The starting design was a helical minibinder of 94 residues, set against a DUF3783 domain-containing protein from Lachnospiraceae.

Target sequence: MGQTVLCFRLSKEKEQAVEIVCRKLGIRQRKVTGGEYNQKLGYLAGIAGFNKEPGASVKGALSGEMLVFSGIDSDGVDAFLAAYKQTGAAPIGLKAVLTPHNVFWSVEQLYQELMKEHVMFQKGF

Starting sequence: GIEEVKQRYVRLGEDIIRKVRAAETRAELDRLTQEGEDTFFQGMSDLAEEVQKSDDQEAAQARQIRIMKAFWAPVSAALRAQRAVVAARDALLN

A model of the two together, with the target as the first chain:
């Protein structure tokens, strides 16, 4: 399984910082568009066995930014976040690692779950 | 074919569950979680190869997904249960 970082609603500054880090670490970056937020995370990450869902996401499905790591273990995530911090860009609050459980979720489902956890615990990972 | 790969992943799941139930530390459970996830994604890939060979790729893909969900459900349940056992034991030893 290849290493991919999925980007959602990032500012230009943050998107460029992610691009620099992905290039440095040999990680594929995918900039997910708003019409794709109804798609399963496994499809967007290019994981075998996932097909594109019909239709398009409704406007405003995500109200904020999010970052998703696919095919990257905990050491790789730590290395990514350290390199990201060195770019000077502001932290990205909502981050997730793709798992066998959430790989079947849509972008919208993951975002709602992360928002619920973030409000309750005020922490990311 | 698909049935042969399915049976391989049924056996792999059973083996992981045995290791999980024998695990005594959180660190060991963390490693087994990674092993289970890696095995899941490898199974998705192995089954995708068989799906490509199938006459009815849509039906085969649905079967692929069912197989790997059936693999992950009991593995993840075993991990949750054993994490609770290890956490409770650690609390008693303090």
């Amino acid at each position: 399984m290849g290493q991919t970082v999925l980007c959602f609603r990032l500012s230009k500054e943050k998107e460029q910082a992610v691009e620099i880090v992905c290039r440095k670490l040999g990680i594929r970056q995918r900039k997910v568009t708003g019409g794709e937020y109804n798609q399963k995370l496994g499809y967007l990450a290019g994981i075998a066995g996932f097909n594109k869902e019909p239709g398009a996401s409704v406007k405003g499905a995500l109200s904020g930014e999010m970052l998703v790591f696919s095919g990257i273990d905990s050491d790789g995530v730590d290395a990514f976040l350290a390199a990201y911090k060195q770019t000077g860009a502001a932290p990205i609050g909502l981050k997730a690692v793709l798992t066998p459980h959430n790989v079947f979720w849509s972008v919208e489902q993951l975002y709602q779950e992360l928002m619920k956890e973030h409000v309750m615990f005020q922490k990311g990972f | 074919g698909i049935e042969e790969v399915k049976q391989r992943y049924v056996r792999l799941g059973e083996d992981i569950i045995r290791k999980v139930r024998a695990a005594e530390t959180r660190a060991e459970l963390d490693r087994l979680t990674q092993e289970g996830e890696d095995t899941f994604f490898q199974g998705m890939s192995d089954l995708a190869e068989e799906v490509q060979k199938s006459d009815d790729q849509e039906a085969a893909q649905a079967r692929q997904i069912r197989i790997m969900k059936a693999f992950w459900a009991p593995v993840s349940a075993a991990l949750r249960a054993q994490r609770a056992v290890v956490a409770a034991r650690d609390a008693l030893l303090n």

All structures and outcomes described here were computed, and none was measured in an experiment.

The binder met the target with its second and third helices. From helix 2, E37 lay against target P100, F40 covered target P100, V103 and F104, and F41 reached target M1, I47, P100 and V103, while M44 rested on G49 and F50 in a target loop. From helix 3, Q61 formed hydrogen bonds to target N51 and the backbone of target G49, I65 and K69 leaned on target F104, and W72 met target P100.

Each candidate was made from the best design so far, called the parent, and compared with it. Swaps always refer to binder residues.

## Candidate 1: positions 44 and 69

With M44->I and K69->R, the design was predicted to bind worse than the parent. The branched isoleucine kept target F50 but exchanged target G49 for F104, a ring that the arginine only grazed. Either swap could have been responsible, and neither was kept.

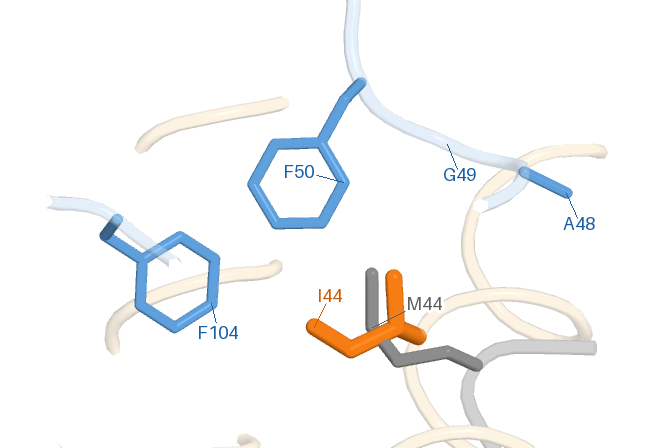
M44->I beside target G49, F50 and F104, with the old side chain in gray, the new one in orange and target residues in blue. Only one of the repeated predictions is pictured each time, with dashes for its possible hydrogen bonds; some don't hold up in repeat predictions, and the text doesn't count them.

## Candidate 2: positions 44 and 64

Pairing M44->F with Q64->Y underperformed in silico. The phenylalanine left target G49 and spread across target I47, A48, F50 and F104. On helix 3, the tyrosine settled against target G49, which the glutamine had only brushed. Broader aromatic contact thus brought no predicted benefit.

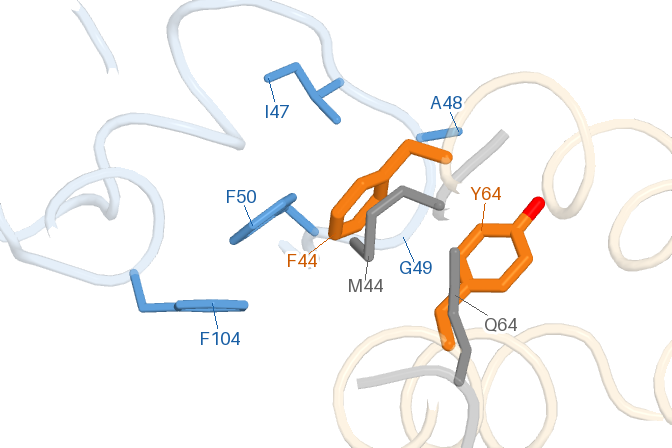
M44->F and Q64->Y with target I47, A48, G49, F50 and F104.

## Candidate 3: positions 48 and 65

The swaps A48->D and I65->V improved the modelled interface, and this candidate became the parent. On helix 2, the binder's alanine had scarcely reached target A48 and G49, whereas aspartate lay against both. Valine preserved the contact with target F104. A closer fit to the loop may explain the gain, although neither swap was tested alone.

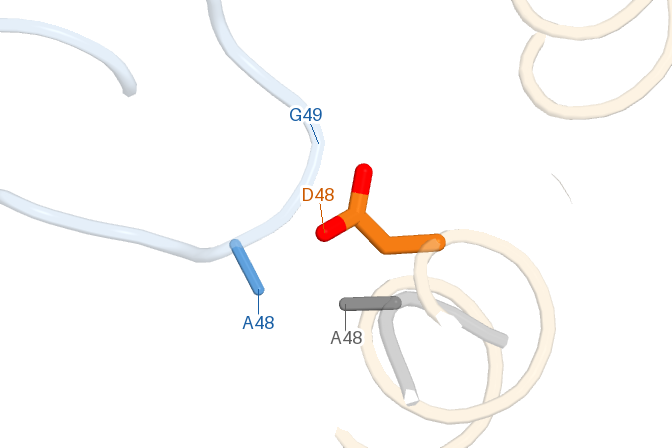
The binder's A48->D beside target A48 and G49.

## Candidate 4: positions 44 and 61

Together, M44->N and Q61->E were expected to reduce affinity. Asparagine traded methionine's packing on target G49 and F50 for a hydrogen bond to the backbone of target A48. Glutamate, whose charged side chain cannot donate a hydrogen bond, held target N51 but lost the backbone of target G49. Either loss may have mattered.

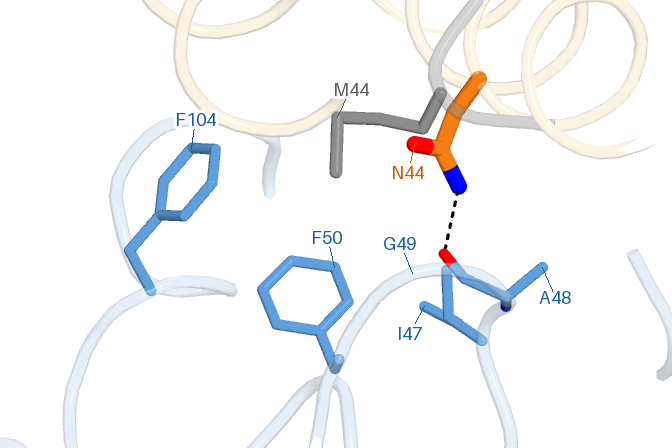
M44->N near target A48, G49 and F50.

## Candidate 5: positions 44 and 69

A candidate carrying M44->F and K69->M was predicted to bind far worse. Phenylalanine retained target G49 and F50 and added F104, but the methionine at 69 only skimmed target P100 and F104. Loss of lysine's packing on that ring, or a poor fit of the rigid phenylalanine, could have contributed.

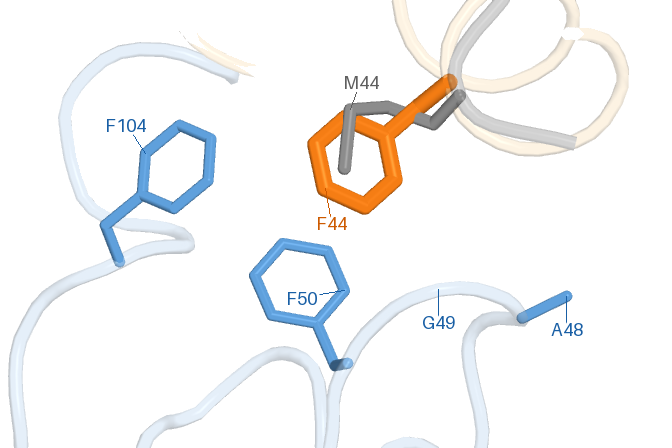
M44->F with target G49, F50 and F104.

## Candidate 6: position 76

The single swap S76->D left predicted binding about the same. The serine on helix 3 had made no lasting contact, while aspartate formed a hydrogen bond to target H101. Such a peripheral bond may do little more than replace bonds to water, and the swap was not retained.

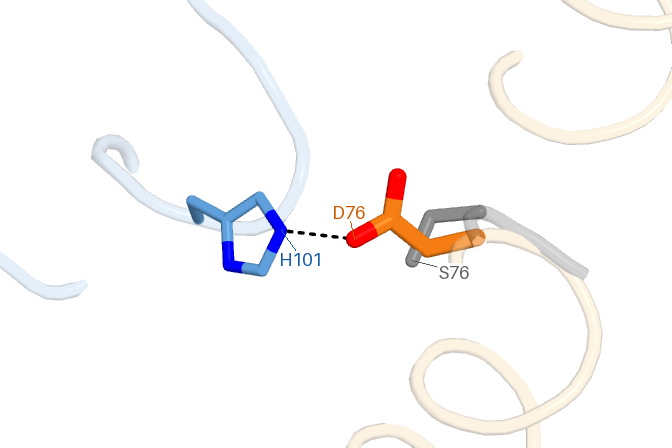
S76->D and target H101.

## Candidate 7: positions 33 and 69

When T33->E was combined with K69->R, the modelled interface deteriorated. Position 33, on helix 2, had no persistent contact in either form, and arginine lay on target F104 as lysine had. The contacts did not explain the decline.

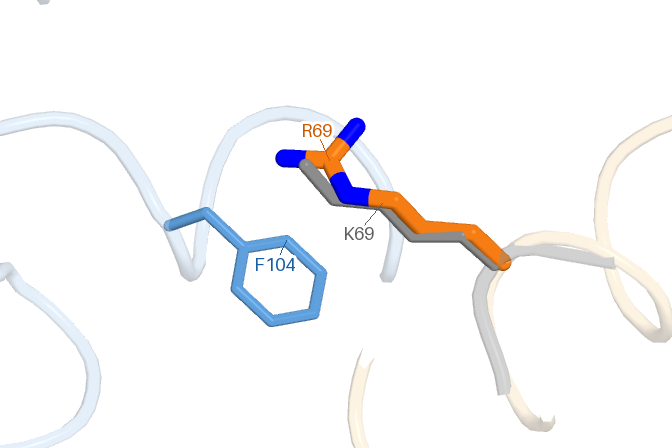
K69->R beside target F104.

## Candidate 8: position 33

On its own, T33->E made no appreciable difference in silico and was not kept. Like threonine, glutamate did not steadily engage the target. This pointed to K69->R as the likely liability in candidate 7, perhaps because arginine's broad charged tip suits the space beside target F104 less well.

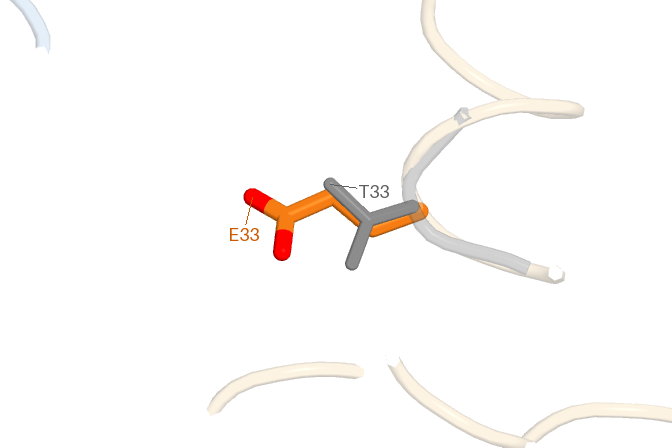
T33->E, with no target residue near enough to be drawn.

## Candidate 9: positions 40 and 61

The combination of F40->L and Q61->E was expected to reduce affinity sharply. In the parent, F40 had covered target P100, V103 and F104, and Q61 had bonded to target G49 and N51. The candidate could not be placed reliably, so its contacts were unknown. Weakening both regions at once is a plausible cause.

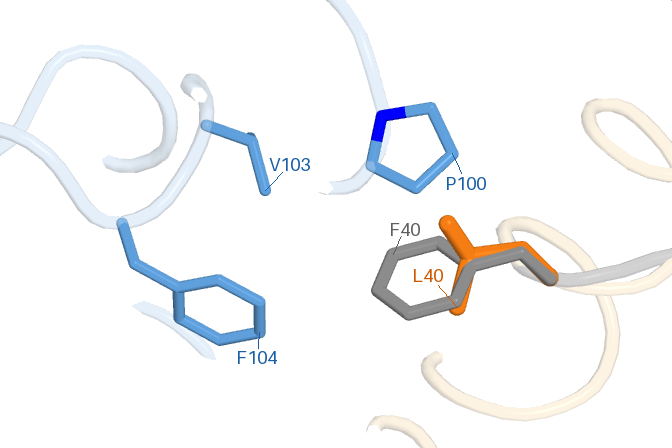
F40->L laid onto the parent's pose, with target P100, V103 and F104.

## Candidate 10: position 41

With F41->L alone, the design underperformed in silico by a wide margin. Leucine still met target M1 and I47 but no longer reached target P100 or V103. Hydrophobicity was apparently not enough here, and the larger aromatic ring seemed necessary to bridge these separate stretches of the target chain.

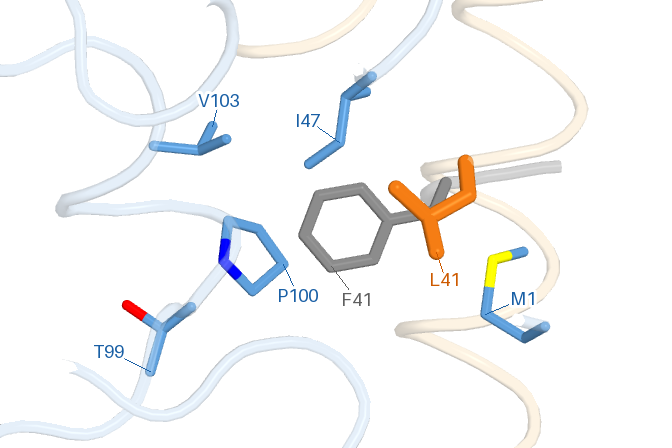
F41->L among target M1, I47, T99, P100 and V103.

## Candidate 11: positions 41 and 61

Combining F41->L with Q61->E gave a design predicted to bind far worse. No dependable binding geometry emerged, leaving the fate of the parent's aromatic bridge and loop hydrogen bonds uncertain. The leucine had already caused a large decline by itself, and glutamate may have unsettled the complex further.

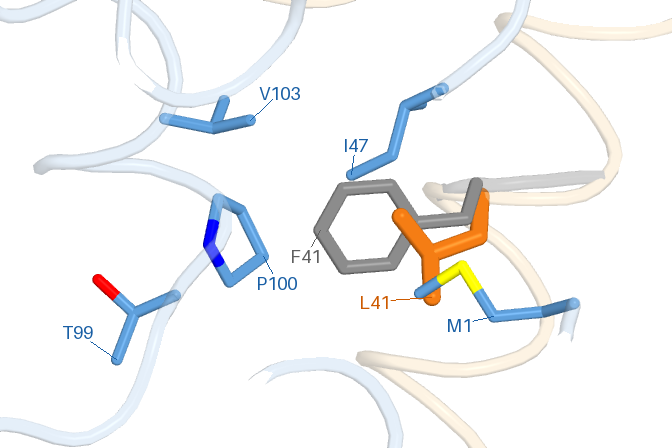
F41->L superimposed on the parent's pose, with target M1, I47, P100 and V103.

## Candidate 12: positions 37 and 69

After E37->R and K69->L, the modelled interface deteriorated. The new side chains kept their respective partners, target P100 and F104, but binder M44 slipped off target G49. That shift or the altered charges might account for the result.

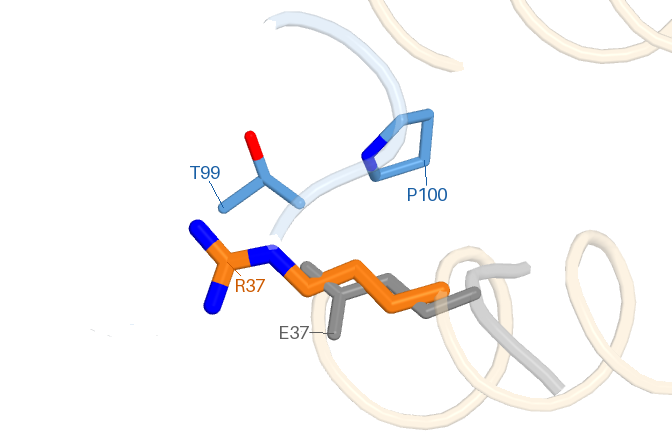
E37->R near target T99 and P100.

## Candidate 13: position 61

The swap Q61->N was expected to enhance affinity, and it joined D48 and V65 in a new parent. Asparagine kept the hydrogen bond to the backbone of target G49 and gave up the one to target N51, which therefore appeared dispensable. The shorter amide may make the backbone bond at a smaller cost in flexibility.

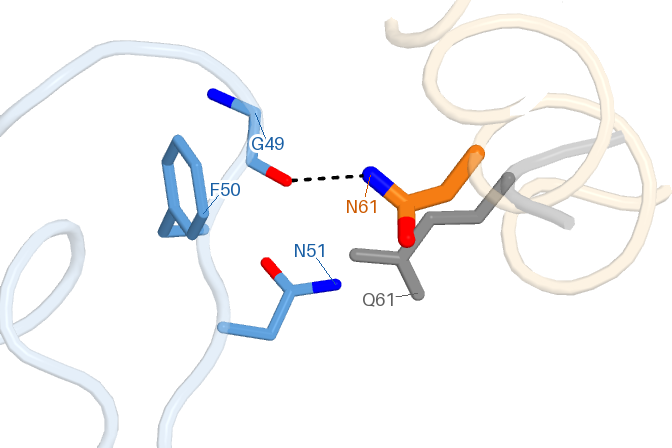
Q61->N with target G49, F50 and N51.

## Candidate 14: positions 37 and 44

Introducing E37->D and M44->R made predicted binding much worse. The original residues had rested on target P100 and on target G49 and F50, respectively, but the new placement was too uncertain to interpret. A charge at the largely nonpolar site of M44 may have been costly, though the shorter acid at 37 could also have contributed.

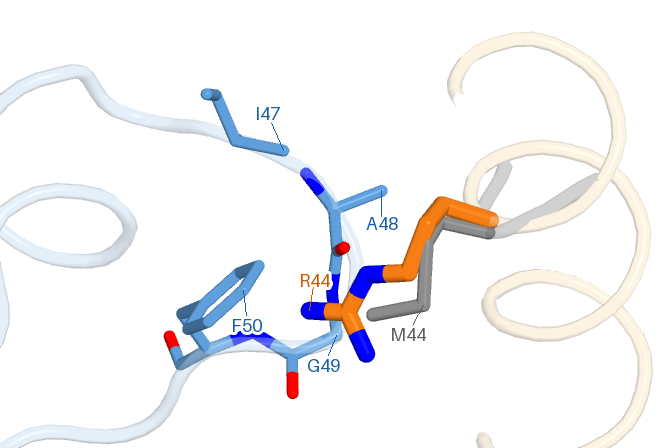
M44->R overlaid on the parent's pose, with target I47, A48, G49 and F50.

## Candidate 15: position 64

The candidate with Q64->E underperformed its parent in silico. Both side chains only brushed target A48 and G49, and binder D48 gained packing against target G49. These contacts offered no clear cause, although repulsion between the binder's E64 and D48 is conceivable.

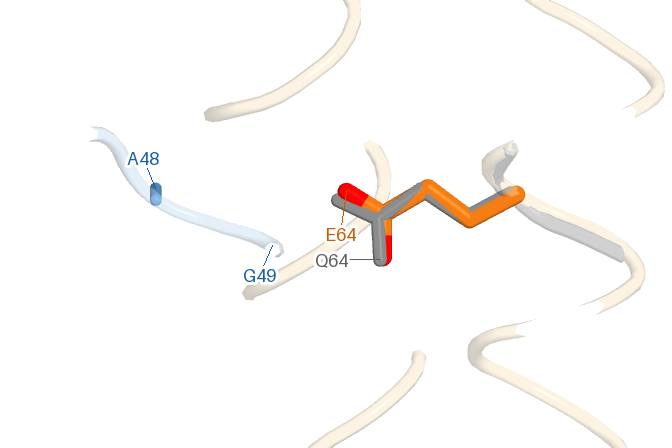
Q64->E near target A48 and G49.

## Candidate 16: positions 48 and 83

With D48->E and R83->E, expected affinity was essentially unchanged, and the parent stayed. Glutamate at 48 lay against target A48 as aspartate had, suggesting that either acid would serve. Position 83, on helix 3, made no stable contact before or after.

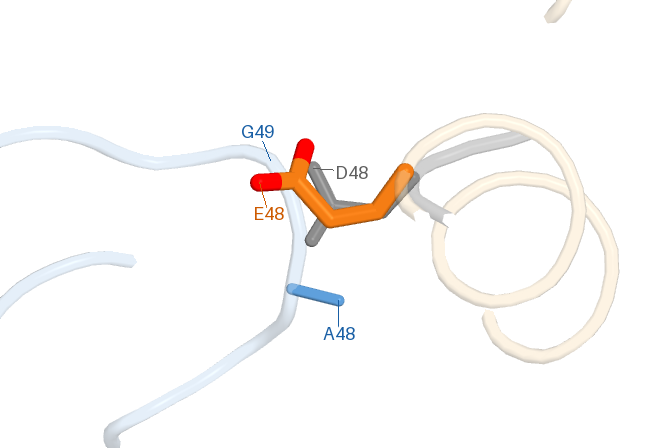
D48->E beside target A48 and G49.

## Candidate 17: position 48

The swap D48->G caused the modelled interface to deteriorate severely. Aspartate had pressed against target A48, whereas glycine made only glancing contact with target A48 and G49. Removing the side chain probably cost support for the loop, and glycine's flexibility may also have loosened helix 2.

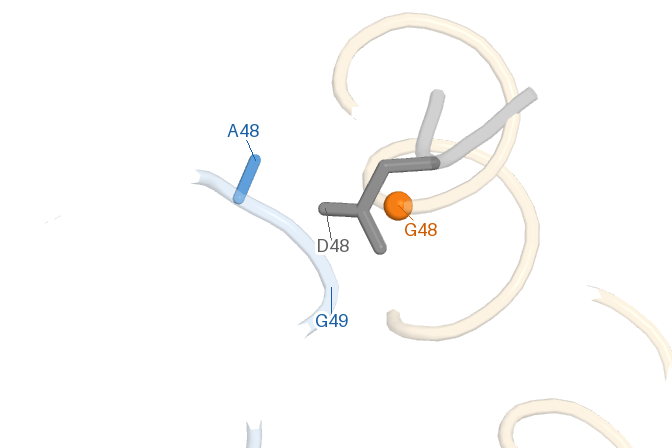
D48->G with target A48 and G49.

## Candidate 18: positions 37 and 69

A design bearing E37->P and K69->R was predicted to bind worse. The respective contacts with target P100 and F104 persisted and so gave no explanation. Proline tends to distort helices, but K69->R was already suspect, and their effects could not be separated.

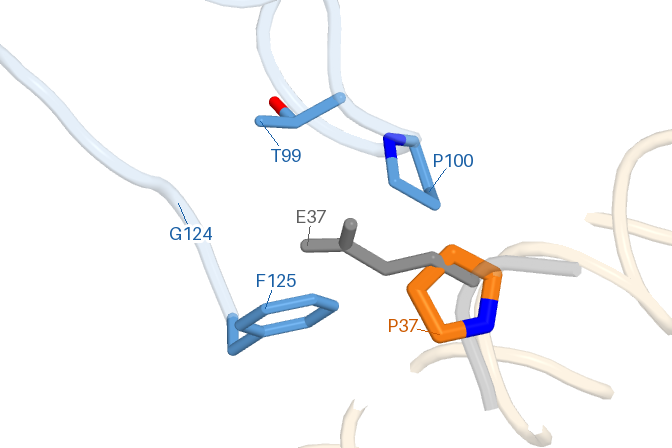
E37->P with target T99, P100, G124 and F125.

## The resulting design

The best design was candidate 13, which carried A48->D, Q61->N and I65->V. It was predicted to bind far better than the starting design, and its interface was modelled with confidence.

Final sequence: GIEEVKQRYVRLGEDIIRKVRAAETRAELDRLTQEGEDTFFQGMSDLDEEVQKSDDQEAANARQVRIMKAFWAPVSAALRAQRAVVAARDALLN

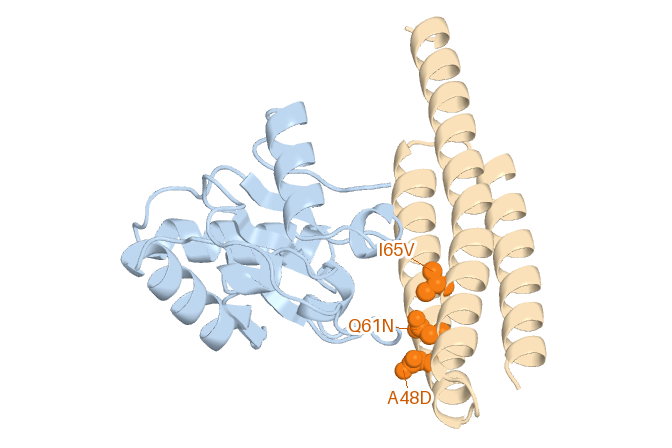
The final complex, with the target in pale blue, the binder in pale orange and side chains that differ from the start as orange spheres.

For this target, the predictions favored aromatic cover of the nonpolar patch around its P100, V103 and F104. The clearest case was phenylalanine at binder position 41, which bridged to target M1 and I47. Binder F40, W72, E37, V65 and K69 completed the cover, though their individual roles were less well established. At the target loop, the predictions favored a short amide at binder position 61 bonding to the backbone of target G49, an acidic side chain at 48, and a flexible, nonpolar methionine at 44, which was only ever replaced alongside another swap.

They disfavored leucine at 41, glycine at 48, glutamate at 64 and probably arginine at 69, as well as every combination that replaced M44 or put glutamate at 61. Acids at the peripheral positions 33, 76 and 83 brought no evident predicted gain.